# Editing a minibinder against a Corynebacterium NYN domain-containing protein

Target sequence: MYTSRNQHFLDIENLCGTPDLYPEILTSTFHDYVHVTQAAPHDQFTVSTSHHNYTVAAFALRDIRSVHLLPPRSGPDGADMALIDGIAASRLNKNVDQICIGSGDHIFAFALTRLNNLGFHTTAVSRPEACSLHITRAASRVLYLPDRTTTHITYAQEIA

Starting binder: MIELTDALLARVRSVLRQFASLSDAELAAIDWDEYRDGPAEESVNANGTPTLRKTVDAPDGITYTIRIMEGGYIEIERRR

In silico complex, binder last:
């Protein structure tokens, strides 16, 4: 009856590797994320975006019931700060919840360190080229997405 | 079963170097032939994805657990 679950906090723009999202890149990135984290049907996803990507993200994620798309936030690092606040506001239980942060951005290292100190098992998910040293020091483990030149069939195969 | 091809091993070396902040000399000091041929734990993840789990003792004095998943996904963790 007690099953662990992952609580995922996604910096989807960082995971996609582009400041301007389209539905296909977001959908494929989300699929890769779910695959690498082995996300279960009962896992929960909190997603942040900047203002200009919000409508695209809402459209791309519209049929995924376990996704909570945060209201966008303006300003430098606004999407990142919204996600950090979302982590802090979440009712997390270390006996059930395991925490996954989908970003290599150093701004999340403090959140990871805090969660570790509270006894959570934490995971960061990142493309290798986007993963800061701060994240590699703070996270309990890192799940690396495949090299973007070799993983997306449509673009990597045509370029190689 | 996952085979450690030259390409996959190169990816493992690259991400370990980054995760552990190893110098080129430290990375080269690891016996990668022994890593490839040495002990491994084969398993299948909850969603049916084949995985290969291996460890490496790095020159920084830390043992790293590396899980390689079909599709080229790599997980690295410091063994406590």
């Amino acid at each position: 009856m007690y099953t662990s679950r992952n609580q995922h906090f996604l910096d989807i723009e960082n995971l996609c590797g582009t400041p301007d999202l389209y539905p296909e890149i977001l959908t494929s990135t989300f699929h890769d994320y779910v695959h690498v984290t082995q996300a279960a049907p009962h896992d929960q996803f909190t997603v942040s975006t900047s203002h200009h990507n919000y409508t695209v993200a809402a459209f791309a994620l519209r049929d995924i019931r376990s996704v909570h798309l945060l209201p966008p936030r303006s300003g430098p690092d606004g999407a990142d700060m919204a996600l950090i606040d979302g982590i802090a506001a979440s009712r997390l239980n270390k006996n059930v919840d395991q925490i996954c942060i989908g970003s290599g951005d150093h701004i999340f290292a403090f959140a990871l360190t805090r969660l570790n100190n509270l006894g959570f098992h934490t995971t960061a998910v990142s493309r290798p080229e986007a993963c800061s040293l701060h994240i590699t020091r703070a996270a309990s483990r890192v799940l690396y997405l495949p090299d973007r030149t070799t993983t997306h069939i449509t673009y990597a195969q045509e370029i190689a | 079963m996952i085979e450690l091809t030259d390409a996959l091993l190169a990816r493992v070396r690259s991400v370990l170097r980054q995760f552990a902040s190893l110098s080129d000399a430290e990375l080269a000091a690891i016996d990668w032939d022994e890593y490839r041929d040495g002990p491994a734990e084969e398993s299948v993840n909850a969603n049916g994805t084949p995985t290969l789990r291996k460890t490496v003792d790095a020159p920084d004095g830390i043992t790293y657990t590396i899980r390689i998943m079909e599709g080229g996904y790599i997980e690295i963790e410091r063994r406590r």

All structures and binding outcomes here are computed predictions rather than measurements.

## Design 1: R11L/R67E/Y73H

Should we keep or cut R11L/R67E/Y73H, or does it make no difference?

Result: Cut; predicted binding worsens sharply against the template, meaning the best design so far. In the starting binder, R11 (helix 1) rests on target P146, Y73 (strand 4) meets target H35, V36 and P146, and R67 (strand 3) has no stable contact. The variant cannot be placed reliably, and no single edit can be blamed.

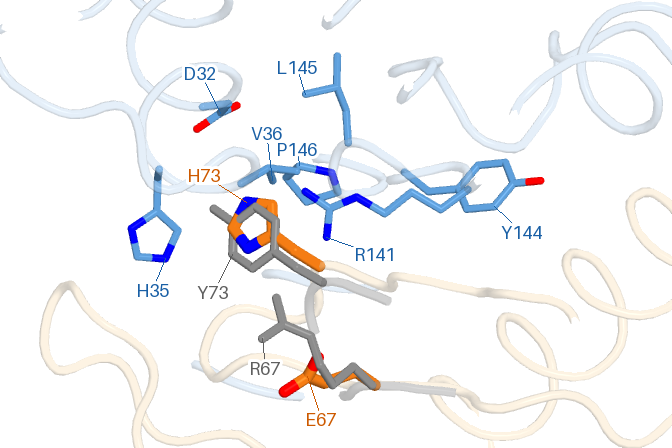
Y73H and R67E with target H35, V36 and P146; close-ups show old side chains gray, new ones orange and target residues blue. In every panel, a dashed line is a polar contact in that particular model; the text follows the consensus of the predictions, so the two can differ.

## Design 2: E75Q

Is E75Q a help, a hindrance, or neither?

Result: A hindrance to predicted binding. Binder E75, on strand 4, lies against target R141 and L143 and forms a salt bridge with the arginine. Glutamine's lack of charge may matter here, but the variant's pose is too uncertain to tell.

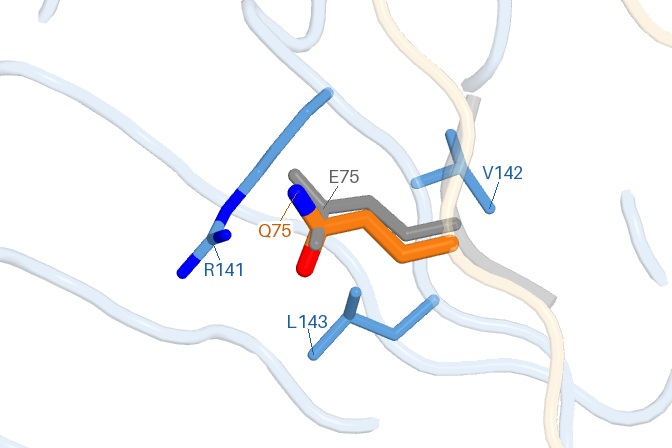
E75Q with target R141, V142 and L143.

## Design 3: Y73F

Is the Y73F variant a weaker or stronger partner?

Result: Stronger, the prediction suggests, and it becomes the template. Without its hydroxyl, the ring keeps target H35, V36 and P146 and adds D32 and L145. Binder M69 also reaches target V36. This partly hydrophobic patch probably prefers a wholly nonpolar ring.

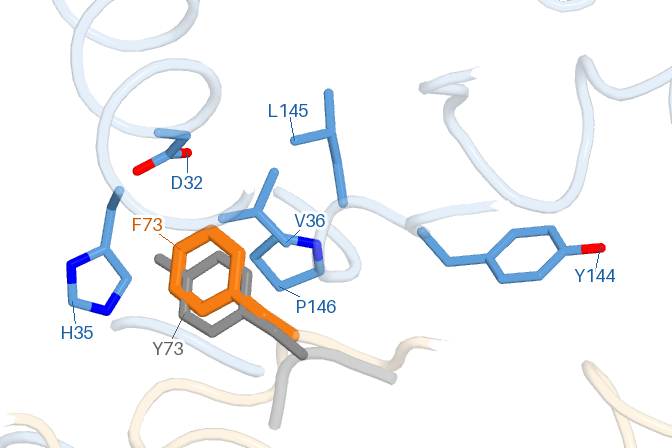
Y73F with target D32, H35, V36, L145 and P146.

## Design 4: F19T

Does F19T enhance binding?

Result: No, it reduces predicted binding. Binder F19, on helix 1, covers target T136, R141, V142 and Y144. Threonine packs only against T136, and its new hydrogen bond to Y144 apparently cannot replace the ring's coverage.

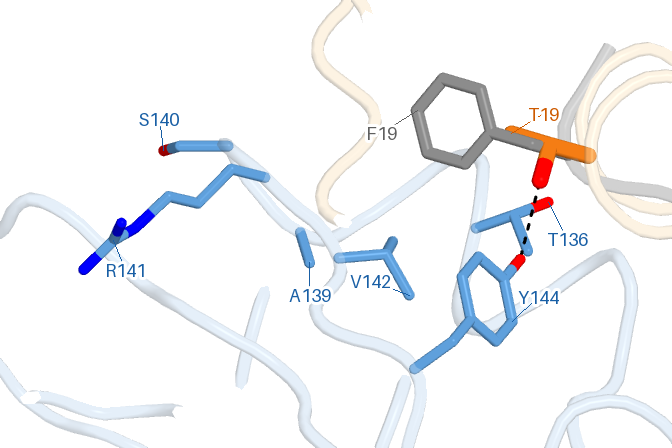
F19T with target T136, R141, V142 and Y144.

## Design 5: R11F

Which describes the R11F variant better: stronger than the template, or weaker?

Result: A weaker binder, as modelled. Binder R11 only grazes target P128, L145, P146 and D147, whereas phenylalanine settles against P128, P146 and I153. That seemingly favorable packing leaves the decline unexplained.

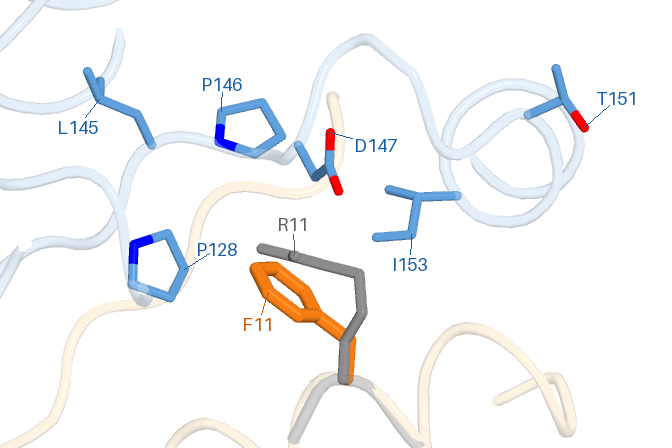
R11F with target P128, P146, D147 and I153.

## Design 6: E70Q

Before we adopt E70Q, does it hurt binding?

Result: No, it is predicted to be essentially neutral, so the template stands. Both side chains at this binder loop position merely brush target H35, suggesting the charge matters little. Binder Q18 gains a hydrogen bond to target Y144 without evident benefit.

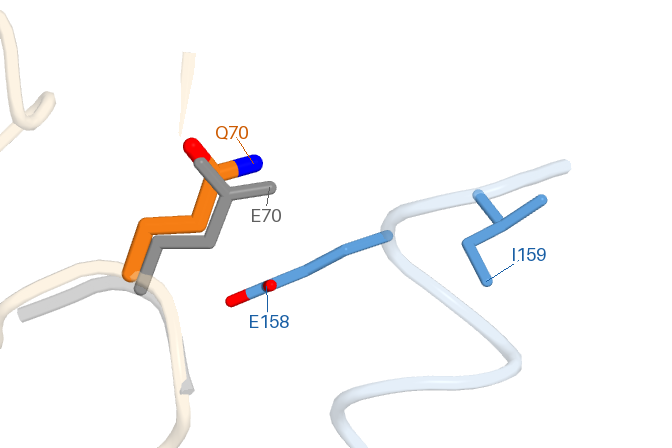
E70Q with target E158 and I159.

## Design 7: F19Y/E75K/R78K

What is the call on F19Y/E75K/R78K: keep, cut or indifferent?

Result: Cut; computed binding is far worse, with no dependable pose. Besides the F19 packing and E75 salt bridge, the edits put strand 4's R78 at risk, which hydrogen-bonds to the target backbone at T136, A139 and S140. Binder K75 might repel target R141, but the effects cannot be separated.

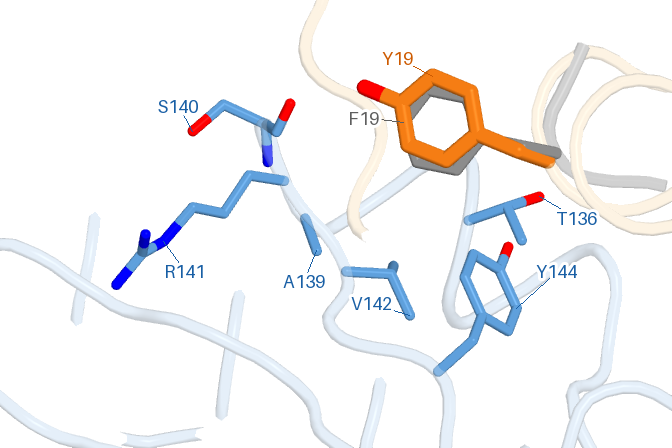
F19Y laid onto the template's pose, with target T136, R141, V142 and Y144.

## Design 8: I76V

What is your verdict on I76V: help, hindrance or neither?

Result: A large predicted help, giving a new template. Like isoleucine, valine on strand 4 pairs its backbone with target V142 and packs against Y144. Binder Q18 gains a hydrogen bond to target Y144, but that also appeared with the neutral E70Q. The smaller side chain may let the binder seat better, though the contacts do not explain so large a gain.

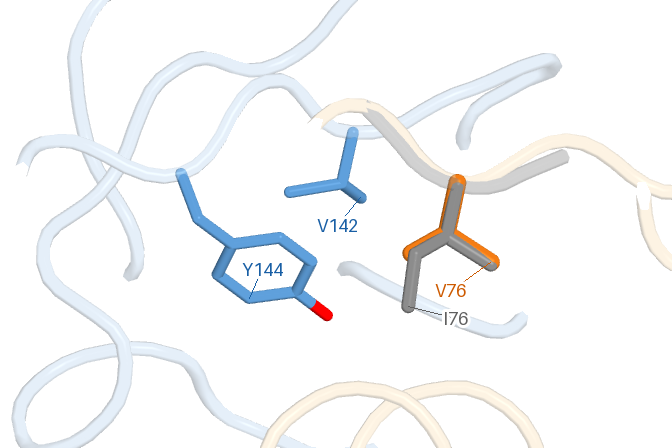
I76V with target V142 and Y144.

## Design 9: R11F

On the template carrying V76, does R11F make a weaker or stronger partner?

Result: Much weaker, by prediction. Binder R11 now hydrogen-bonds to the backbone of target L145. Phenylalanine trades that bond for packing on target P128 and P146, apparently a poor exchange in this setting.

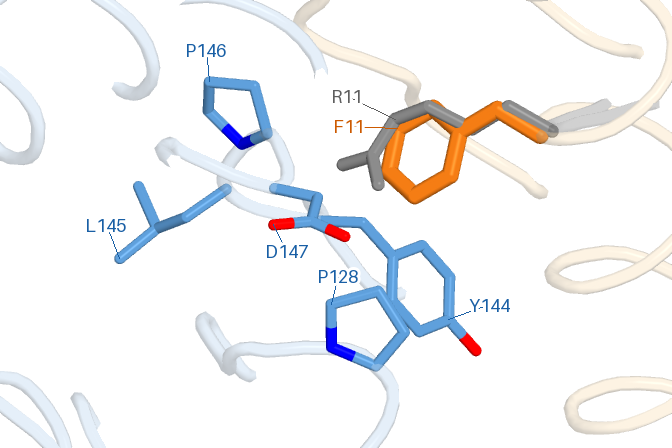
R11F with target P128, L145 and P146.

## Design 10: R11F/S14K/E75G

Does R11F/S14K/E75G enhance binding?

Result: Yes, it enhances predicted binding, and all three edits enter the template. Binder F11 again swaps the bond to target L145 for packing on P128 and P146. On helix 1, K14 reaches target P128, where serine had no lasting contact. Binder G75 gives up the salt bridge to target R141 and only skims V142 and L143. Elsewhere, binder N45 gains a hydrogen bond to target Q38, and binder M69 gains packing on target H35 and Q38.

Since R11F alone is unfavorable, context evidently matters, although neither accompanying edit can be credited individually. The salt bridge is dispensable in this combination.

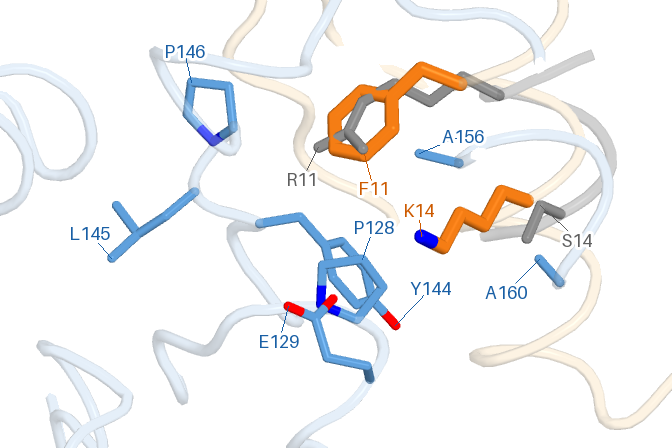
R11F and S14K with target P128, E129 and P146.

## Design 11: A46P

Is the A46P variant a stronger binder than the template, or a weaker one?

Result: Neither; it is predicted to bind about equally and is not kept. Alanine in this binder loop scarcely meets target Q38, and proline has no persistent contact, so probably little is at stake. Binder N47 picks up a hydrogen bond to target Q38.

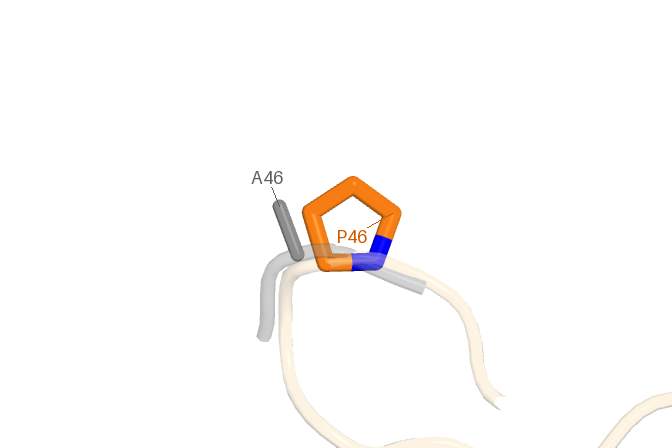
A46P, with no target residue close enough to draw.

## Design 12: F19H

Would F19H hurt binding?

Result: No, the predicted effect is essentially neutral, and F19 stays. Phenylalanine covers target T136, R141 and V142. Histidine packs against target T136, V142 and Y144 and hydrogen-bonds to T136 and Y144. Binder S21 gains target L133, but binder K14 and V15 lose target P128, and binder Q18 loses its bond to target C131. These shifts may cancel, with histidine's ring supplying coverage that threonine lacks.

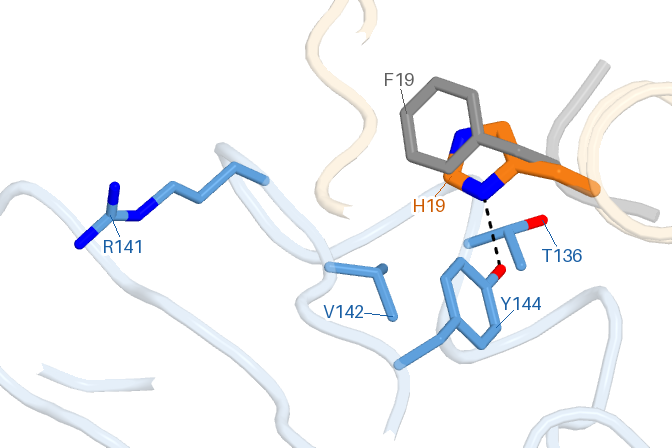
F19H with target T136, R141, V142 and Y144.

## Design 13: F11Y/I74Y/E77P

Keep, cut or indifferent: where does F11Y/I74Y/E77P belong?

Result: Cut; predicted binding falls steeply, and no trustworthy pose emerges. In the template, F11 lies on target P128 and P146. On strand 4, I74 pairs its backbone with target Y144, and E77 rests on target R141. Proline lacks a backbone NH and could disrupt that strand, but its effect is not isolated.

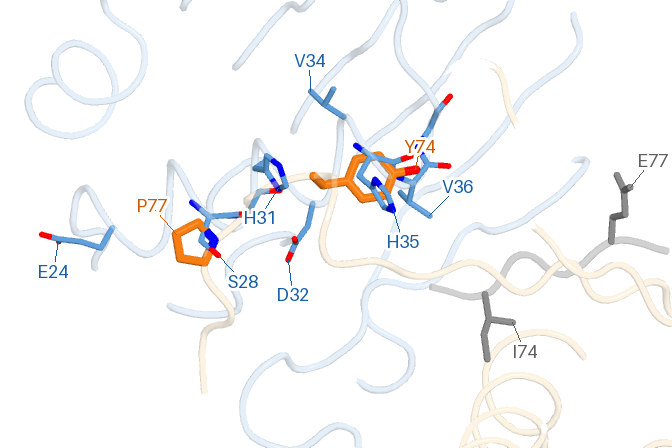
I74Y and E77P laid onto the template's pose, with target H31, D32, H35 and V36.

## Design 14: Q18Y

Does Q18Y help, hinder, or do neither?

Result: It greatly hinders predicted binding and is dropped. Binder Q18, on helix 1, packs against target C131 and Y144 and hydrogen-bonds to both, using the backbone of C131. Tyrosine only grazes target L133 and T136. Binder K14 and V15 also lose target P128, and binder N45 loses its bond to target Q38. The bulky ring probably cannot fit where the slender amide does.

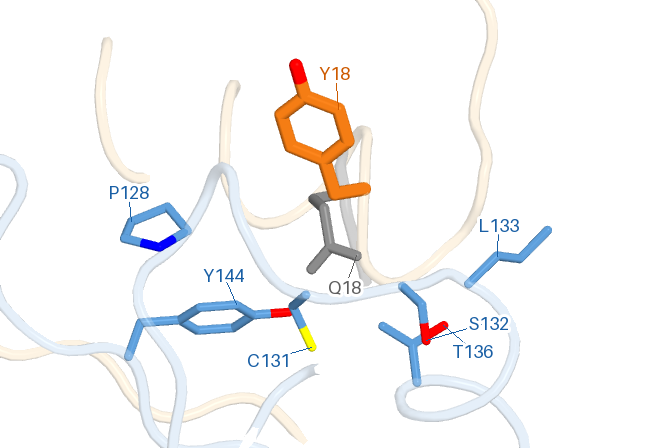
Q18Y with target C131, L133, T136 and Y144.

## Design 15: K14M

Does K14M give the target a weaker or stronger partner?

Result: A far weaker one, as computed, so K14 stays. Both side chains pack against target P128, though binder V15 loses that contact in the variant. Lysine's charge may complement nearby target E129, but no such salt bridge is seen, and the contacts explain little of the drop.

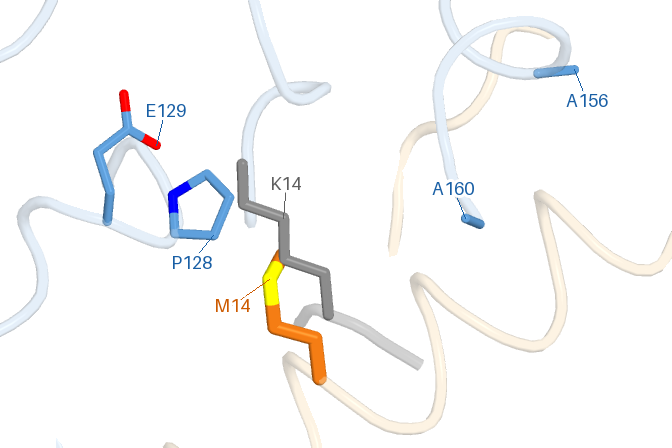
K14M with target P128 and E129.

## Design 16: E77S

Does E77S enhance binding?

Result: No, predicted binding is about the same, and the template stands. Serine rests on target R141 as glutamate does, suggesting the charge is unnecessary here. The hydrogen bond to target Q38 passes from binder N45 to N47.

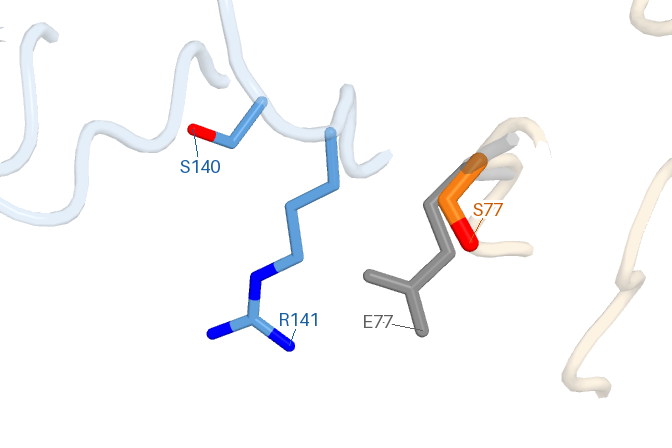
E77S with target S140 and R141.

## What this target wants from a binder

The best overall is design 10, carrying R11F/S14K/Y73F/E75G/I76V. It is predicted to bind far better than the starting binder, with a confidently modelled interface.

Final binder: MIELTDALLAFVRKVLRQFASLSDAELAAIDWDEYRDGPAEESVNANGTPTLRKTVDAPDGITYTIRIMEGGFIGVERRR

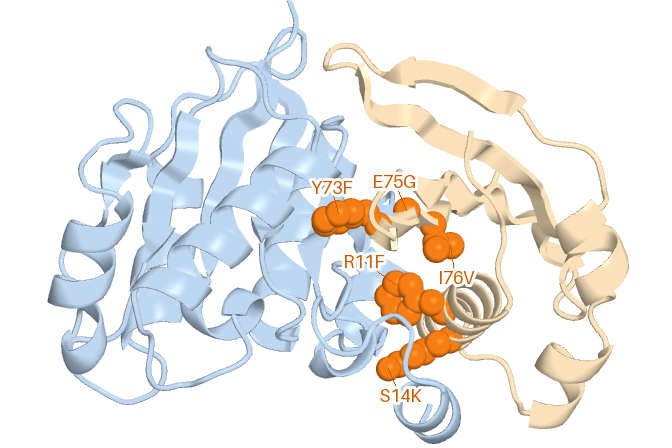
The final complex, with the target pale blue, the binder pale orange and side chains that differ from the start as orange spheres.

The predictions favor a binder strand whose backbone pairs with target Y144 and V142 through positions 74 and 76, with valine preferred to isoleucine at 76. Binder R78 adds a hydrogen bond to the backbone of target T136. Position 73 favors a nonpolar ring against target H35, V36, L145 and P146, supported by binder M69, while binder N45 holds target Q38.

On helix 1, the predictions favor lysine at 14 beside target P128, glutamine at 18 to hydrogen-bond with target C131 and Y144, and a ring at 19, either phenylalanine or histidine, over target T136 and V142. Binder F11 is favored only in combination with K14 and G75. Binder positions 46, 70 and 77 tolerate the single edits tried.

The models advise against tyrosine at binder position 18, threonine at 19, methionine at 14, and R11F or E75Q alone. Proline in the pairing strand is suspect, though never tested by itself.